# Fitting a nanobody to a UBC core domain

How can a binder cover exposed hydrophobic side chains while also satisfying the charges and backbone groups between them? That is the problem posed by this site on a UBC core domain-containing protein from Dikarya, where strands, a helix and several loops mix oily and polar groups.

Target sequence: MTYWNGTILGPPHSNHANRIYSLSIECGPNYPDEPPKIKFISRVNLPCVDVNTGEVKPTEFHTLRDWKRSYTMETILLELRKEMALPANKKLGQPKEGTTF

Starting nanobody: DVQLVESGGGLVQAGGSLRLSCAASGFTIKYSIDYWGRQAPGKGREWVSGILGAGDEKAYASSVKGRFTISRDNAKNTLYLQMNNLKPEDTALYYCAKQIITTRRGDQYWGQGTQVTVSS

Co-folded model of the target and the binder:
């Protein structure tokens, strides 16, 4: 069981802008054949993120839902950042800056 | 191993300016985000400013926006924080951090910090 620190700079032109998000990425013994578990430490309002725990829900995030062993940590972070910028998501109200789950 | 050394802190009057530097030494690794954080006495750590990519995307905490400017000199492998119009509430230990991401790995490296004290 290996834990990684991830960091995302909120994309411009969104309510996520001017925020730095910290994440924990847990790689189980079968990684990369199985996807990692991903948890936001910094609070975020994003449909694929559990409102109580900060866990990225695998069924709600295409990178985990359609996981490929060729995906990298860079893939995961970039695709989460793209989720924040989606038209449906970019104007979602966000929690107070600096709060954590 | 990567070593990060902050400098440029000190004692300054309110309204003054300081420029912090974070020199990185060791091996060269692809970076995704570099940032400055700070920790005031008796308070938790907070991020201050971050810079992404070749320096074209920057972010600032609301408390410092308009007063602080982050920059990076890739040739010197050095991260900077220009702090203007300093206020007593900016008093803190300032540290830099580098997020290093490879195909299978993401690591975060931290400096020891440089003290900034702003007198009223």
């Amino acid at each position: 069981m290996t834990y990684w620190n991830g960091t995302i700079l909120g994309p411009p032109h969104s309510n996520h802008a001017n925020r730095i998000y910290s994440l924990s990425i847990e790689c189980g013994p079968n990684y990369p054949d199985e996807p990692p578990k991903i948890k936001f430490i910094s609070r975020v309002n994003l449909p694929c993120v559990d409102v109580n725990t900060g866990e990225v829900k695998p069924t709600e995030f295409h990178t985990l839902r359609d996981w490929k062993r060729s995906y990298t940590m860079e893939t995961i972070l970039l695709e989460l950042r793209k989720e924040m910028a989606l038209p449906a998501n970019k104007k979602l109200g966000q929690p107070k800056e600096g709060t954590t789950f | 191993d990567v070593q990060l050394v902050e400098s440029g802190g000190g004692l300054v009057q309110a309204g003054g300016s300081l420029r912090l530097s974070c020199a990185a030494s060791g091996f060269t690794i692809k970076y995704s985000i570099d940032y400055w954080g700070r920790q005031a006495p008796g308070k938790g750590r907070e991020w201050v400013s971050g810079i992404l990519g070749a320096g074209d995307e920057k972010a600032y905490a609301s408390s410092v926006k308009g007063r602080f400017t982050i920059s990076r000199d890739n040739a010197k492998n050095t991260l900077y924080l220009q702090m203007n119009n300093l206020k007593p509430e900016d008093t803190a230990l300032y540290y830099c951090a580098k997020q290093i991401i490879t195909t299978r790995r993401g690591d975060q490296y931290w400096g020891q910090g440089t003290q900034v004290t702003v007198s009223s």

All structures here are computed, and each change is judged by a model's score for the interface, not by measurement. Numbering is sequential along each chain and follows no antibody scheme. Each mutant is made from the current lead, initially the starting nanobody, and its changes are kept only if it is superior.

## The three binding loops

What follows from Lys58Ile in CDR2 and Arg104Tyr in CDR3? The lysine only grazes target Asn18, while the arginine rests against target Pro32.

Prediction: The pair is damaging, and the model cannot place the mutant reliably. Two positive charges disappear together, but the old contacts do not reveal which change matters.

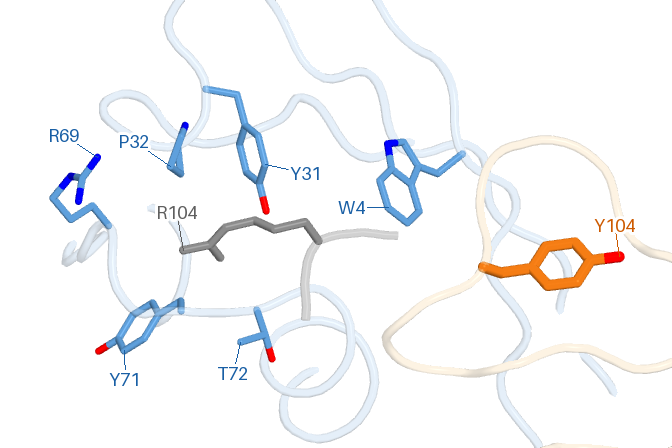
Arg104Tyr overlaid on the lead's pose near target Tyr31 and Pro32, with the old side chain gray, the new one orange and target residues blue. These views use one predicted model apiece and draw its polar contacts as dashes; a bond that most other predictions lack is treated as absent in the text.

How do Lys30Ser and Leu52Ser fare? Lys30 in CDR1 brushes target Glu74, and Leu52 in CDR2 lies against Leu9 on a target strand.

Prediction: This mutant is inferior by the score, with no dependable pose. Serine probably cannot replace the hydrophobic contact between the leucines, although losing the lysine may also contribute.

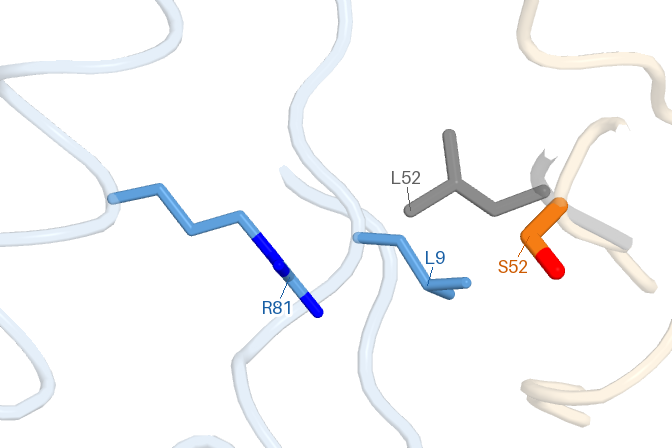
Leu52Ser beside target Leu9 and Arg81.

Glu57 in CDR2 touches target Pro12 and forms a salt bridge with target Arg81. Gln99 in CDR3 covers target Gly6 and Thr7, hydrogen bonding to Thr7 and the Asn5 backbone. What do Glu57Ser and Gln99Tyr do?

Prediction: Together they are damaging, leaving the complex uncertain. Serine lacks the charge for the salt bridge and tyrosine lacks glutamine's amide, so either could disrupt polar pairing.

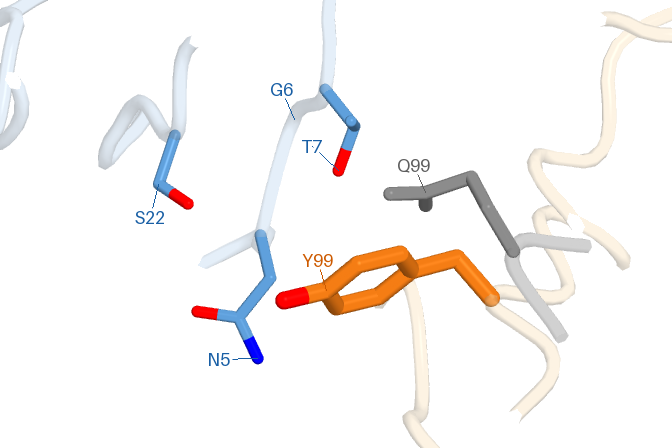
Gln99Tyr with target Asn5, Gly6 and Thr7.

What if Arg104Tyr comes with Gly106Val? In CDR3, the arginine meets target Pro32, and the glycine makes only glancing contact with target Trp4 and Asn5.

Prediction: The mutant is far superior by the score and becomes the current lead. Tyr104 lies against target Tyr31 and Pro32, and Val106 reaches target Met73. Binder Gln99 loses its hydrogen bonds to target Asn5 and Thr7, while binder Gln108 gains one to the Asn5 backbone.

Added nonpolar contact is the likely benefit. Since Arg104Tyr also appeared in an inferior mutant, its value may depend on its partner, and neither change can take sole credit.

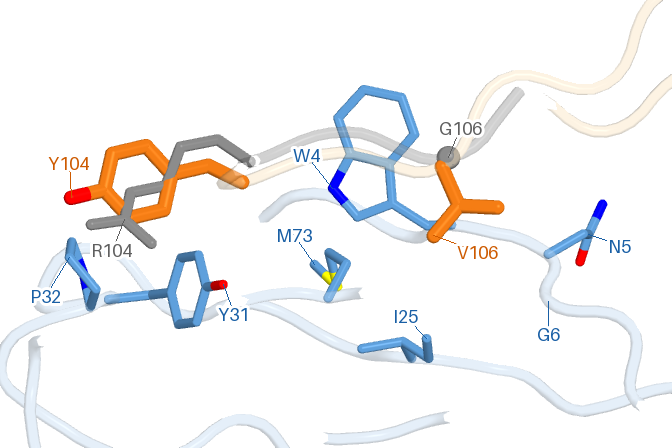
Arg104Tyr and Gly106Val among target Trp4, Tyr31, Pro32 and Met73.

## The CDR3 patch and the CDR2 flank

Binder Arg105 leans on target Trp4, and its neighbor Val106 on target Met73. What comes of Arg105Gly with Val106Phe?

Prediction: The effect is severely damaging, and no reliable arrangement emerges. Glycine removes the side chain that covered the tryptophan, while phenylalanine may overfill the valine's space.

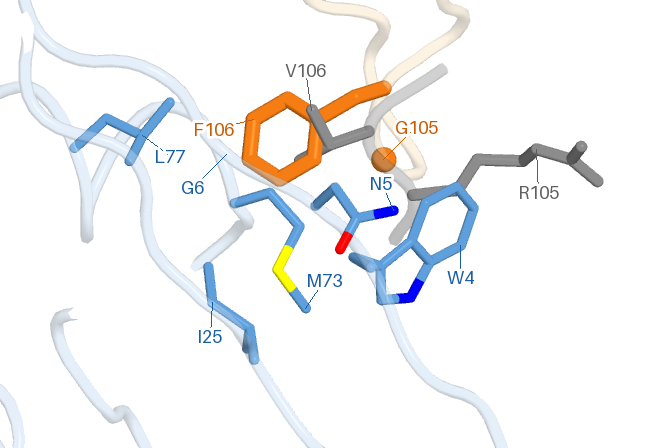
Arg105Gly and Val106Phe near target Trp4, Met73 and Leu77.

How does the lead respond to Glu57Trp and Arg105Leu? The glutamate contacts target Pro12 and Arg81, and the arginine contacts target Trp4.

Prediction: By the score, the result is far inferior, and its placement is unresolved. Tryptophan cannot keep the salt bridge, and leucine may suit an aromatic ring less well than arginine's long, positively charged side chain.

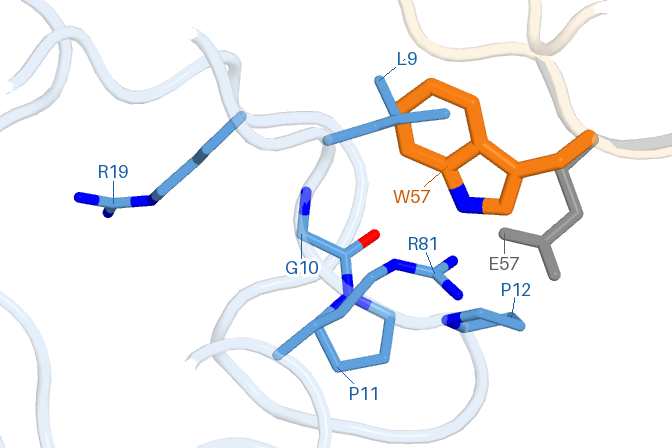
Glu57Trp superimposed on the lead's pose, near target Pro12 and Arg81.

Gly50 in CDR2 just reaches target Ile20, while Val106 sits against target Met73. What happens with Gly50Arg and Val106Leu?

Prediction: These changes are strongly damaging, and the new contacts cannot be assigned. Arginine may force bulk and charge against a hydrophobic spot, and leucine may extend too far where valine fits.

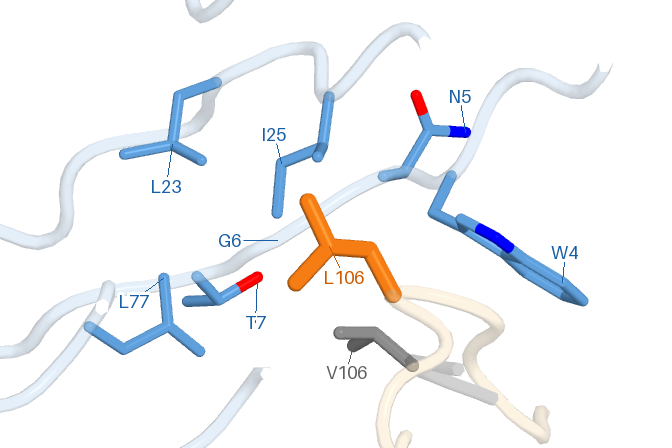
Val106Leu laid onto the lead's pose, with target Trp4, Ile25 and Leu77.

What about Leu52Val and Thr103Ile? Leu52 touches target Leu9, while Thr103 in CDR3 rests on target Thr72 and shares a backbone-to-backbone hydrogen bond with target Met73.

Prediction: The mutant is inferior by the score. All those contacts persist, and binder Gln99 even regains a hydrogen bond to target Thr7, so the contacts do not explain the decline.

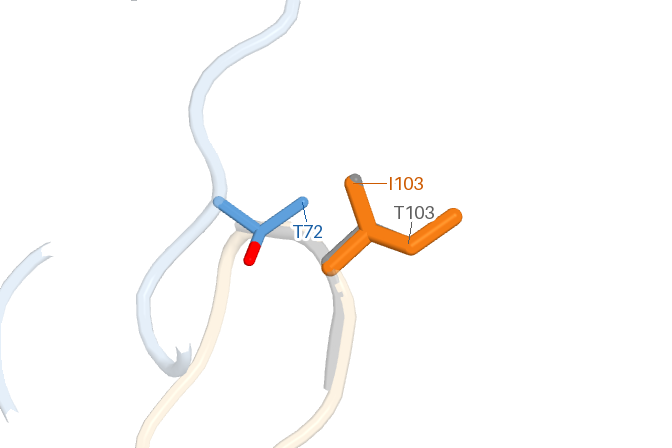
Thr103Ile next to target Thr72.

## Along the target helix and nearby strand

What is the effect of Thr103Pro with Val106Phe? The threonine touches target Thr72 and bonds to the backbone of target Met73, which the valine also contacts.

Prediction: Heavy damage is expected, with no trustworthy pose. Proline has no backbone NH to donate and restricts the loop's shape, which could break the hydrogen bond. Phenylalanine may again cause crowding.

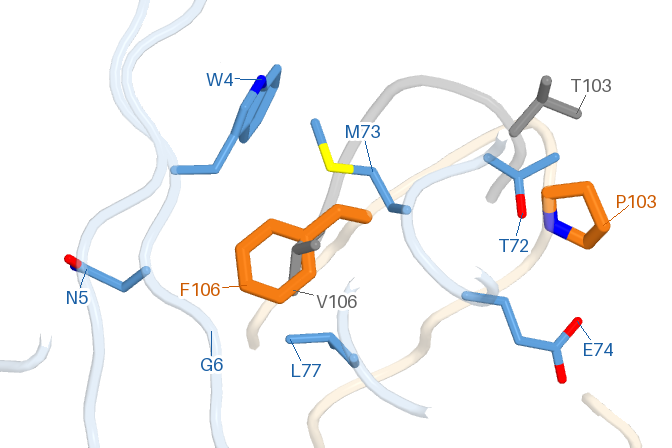
Thr103Pro and Val106Phe overlaid on the lead's pose, near target Trp4, Thr72 and Met73.

Ile101 in CDR3 nestles against Met73, Glu74 and Leu77 of the target helix, while binder Glu57 meets target Pro12 and Arg81. How do Glu57Gly and Ile101Phe fare?

Prediction: This mutant is far inferior by the score and cannot be positioned with confidence. Glycine forfeits the salt bridge, and a flat ring may fit the helix less well than branched isoleucine.

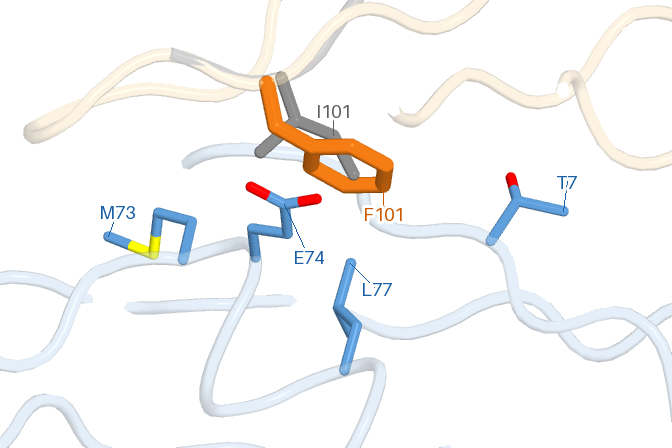
Ile101Phe with target Met73, Glu74 and Leu77.

What follows from Val106Phe and Gln108His? The valine contacts target Met73, and the CDR3 glutamine hydrogen bonds to target Thr7 and the Asn5 backbone.

Prediction: The combination is highly damaging and its geometry uncertain. Histidine may not reproduce glutamine's bonds. Every mutant carrying Phe106 has fared badly, which suggests a size limit, though each had a second change.

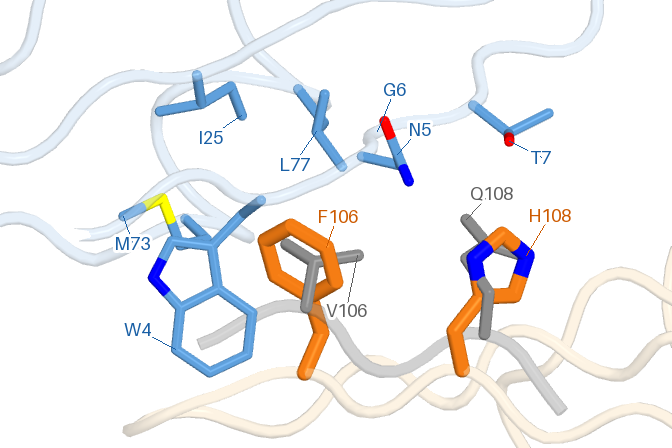
Val106Phe and Gln108His beside target Asn5, Thr7 and Met73.

## CDR1 and the length of CDR3

The binder's own Tyr31, in CDR1, has no consistent target contact, and Thr102 in CDR3 only skims target Met73 and Glu74. What do Tyr31Asp and Thr102Gly do?

Prediction: The pair is advantageous, and this mutant becomes the current lead. Asp31 also lacks a steady partner, and Gly102 just brushes target Met73. Direct contacts do not explain the gain, though altered charge or a more flexible CDR3 might.

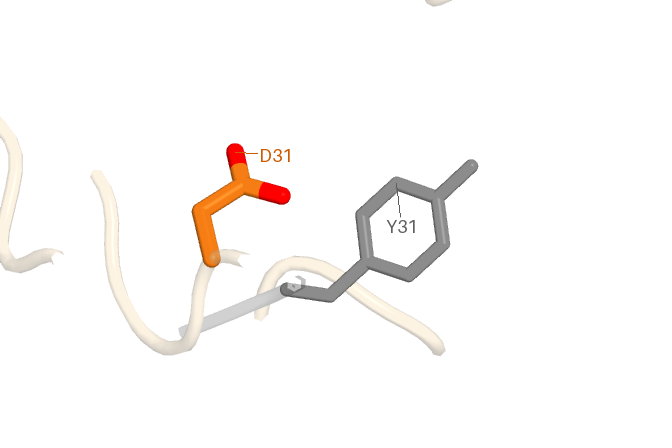
Binder Tyr31Asp, with no target residue near enough to draw.

How do Arg105Phe and Gln108Ser affect this lead? The arginine lies on target Trp4, and the glutamine bonds to target Asn5 and Thr7.

Prediction: They are severely damaging, and the model settles on no clear pose. Serine is probably too short to span glutamine's hydrogen bonds, and a neutral ring may not substitute for arginine.

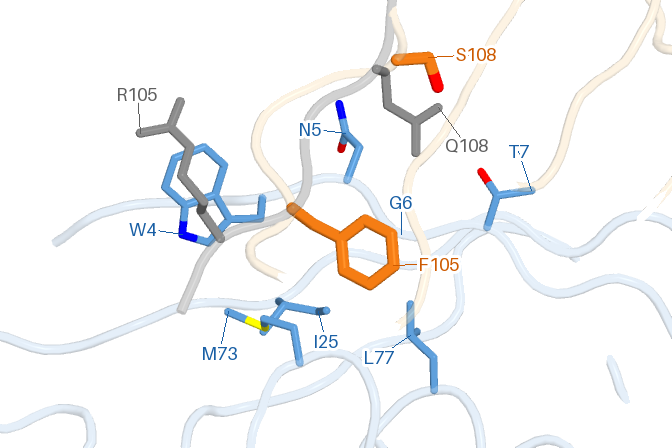
Arg105Phe and Gln108Ser placed on the lead's pose, near target Trp4, Asn5 and Thr7.

What about Thr103Ser with Asp107Gly? The threonine meets target Thr72 and the Met73 backbone, while the CDR3 aspartate scarcely reaches target Trp4.

Prediction: The score marks this mutant as far inferior, and its contacts are uncertain. Removing threonine's methyl group and adding a glycine may loosen the loop, but the old contacts alone hardly explain so large a drop.

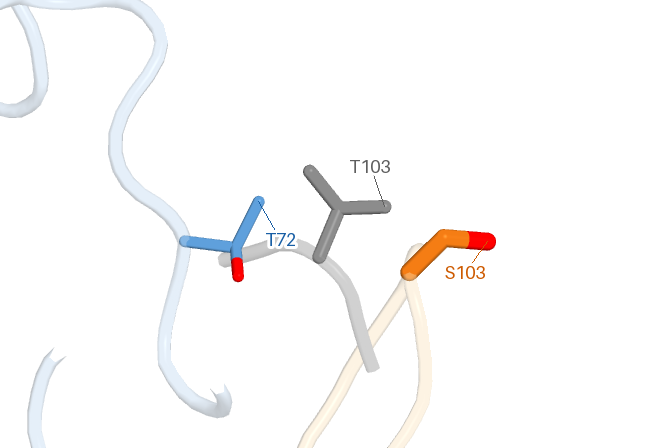
Thr103Ser superimposed on the lead's pose beside target Thr72.

In the current lead, binder Lys30 forms a salt bridge with target Glu74, while Ile51 in CDR2 has no lasting target contact. What results from Lys30His and Ile51Ala?

Prediction: The outcome is strongly damaging, without a dependable complex. Mostly neutral histidine would be a poor partner for glutamate, and alanine may deprive CDR2 of internal support.

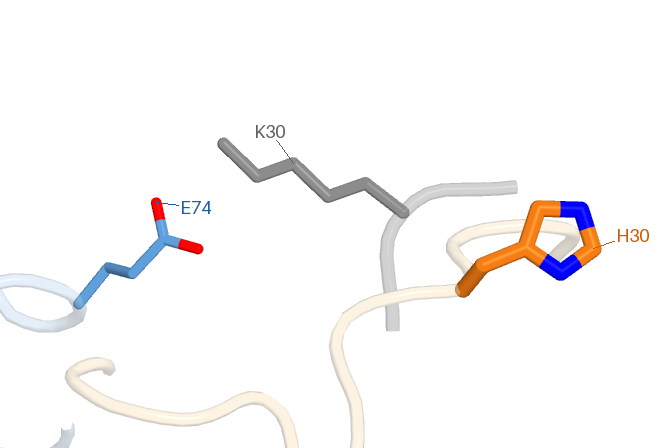
Lys30His laid onto the lead's pose, with target Glu74.

What happens with Tyr104Ile and Gln108Ser? The tyrosine covers target Tyr31 and Pro32, and the glutamine bonds to target Asn5 and Thr7.

Prediction: The mutant is far inferior by the score, and its pose is unresolved. Isoleucine lacks the broad ring that may suit this target loop. Gln108Ser has now appeared in two poor mutants, though never alone.

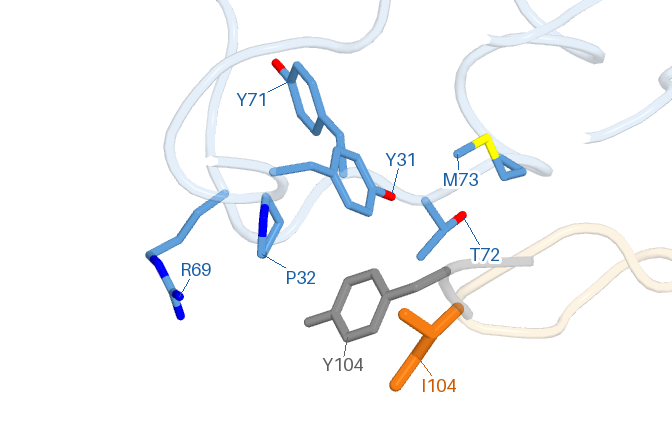
Tyr104Ile near target Tyr31, Pro32 and Tyr71.

Ile33 in CDR1 lies along target Thr7 and Ile8, while binder Glu57 contacts target Pro12 and Arg81. How do Ile33Trp and Glu57Leu fare?

Prediction: Together they are very damaging, and no convincing placement is found. Tryptophan may crowd the strand. Leucine, like every replacement tried for Glu57, removes the charge that pairs with target Arg81.

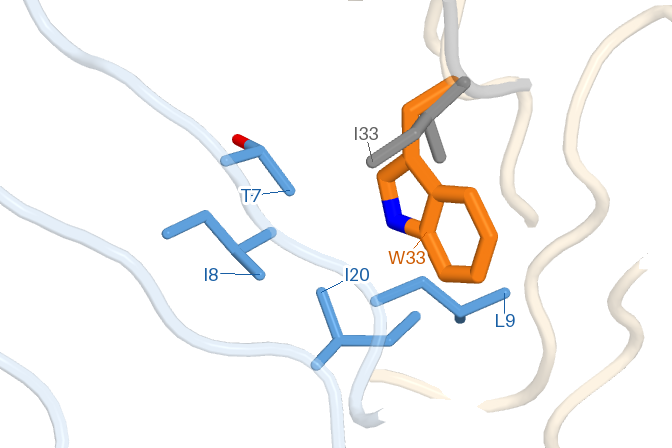
Ile33Trp overlaid on the lead's pose, near target Thr7, Ile8, Leu9 and Ile20.

## The whole interface

The best design carries Tyr31Asp, Thr102Gly, Arg104Tyr and Gly106Val. It is far superior to the start by the score, and its interface is modelled with confidence.

Final sequence: DVQLVESGGGLVQAGGSLRLSCAASGFTIKDSIDYWGRQAPGKGREWVSGILGAGDEKAYASSVKGRFTISRDNAKNTLYLQMNNLKPEDTALYYCAKQIIGTYRVDQYWGQGTQVTVSS

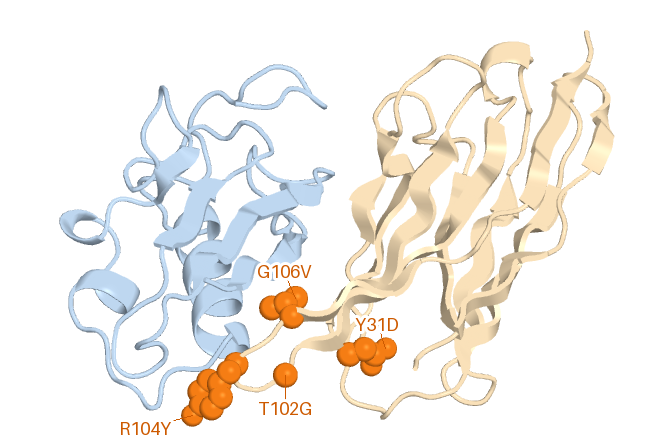
The final complex, with the target pale blue, the binder pale orange and side chains that differ from the start as orange spheres.

Because the changes came in pairs, preferences at single positions remain inferences. The predictions favor a CDR3 with compact, branched hydrophobic residues, Ile101 and Val106, against the target helix. They also favor an aromatic Tyr104 on target Tyr31 and Pro32, a long cationic Arg105 on target Trp4, and Thr103 where the two backbones meet. On the target strands, binder Ile33, Tyr35, Trp47 and Leu52 supply nonpolar contact.

Around these patches, the favored design matches polar groups. Binder Glu57 pairs with target Arg81, binder Lys30 with target Glu74, and the amides of Gln99 and Gln108 with the strand bearing target Asn5 and Thr7. Framework Tyr60 and Ser62, never varied, hydrogen bond to target Asn18 and Glu97.

The predictions argue against removing those charges, shortening Gln108, or adding bulk at binder positions 33, 50 and 101. At position 106, they favor valine over the larger leucine and phenylalanine.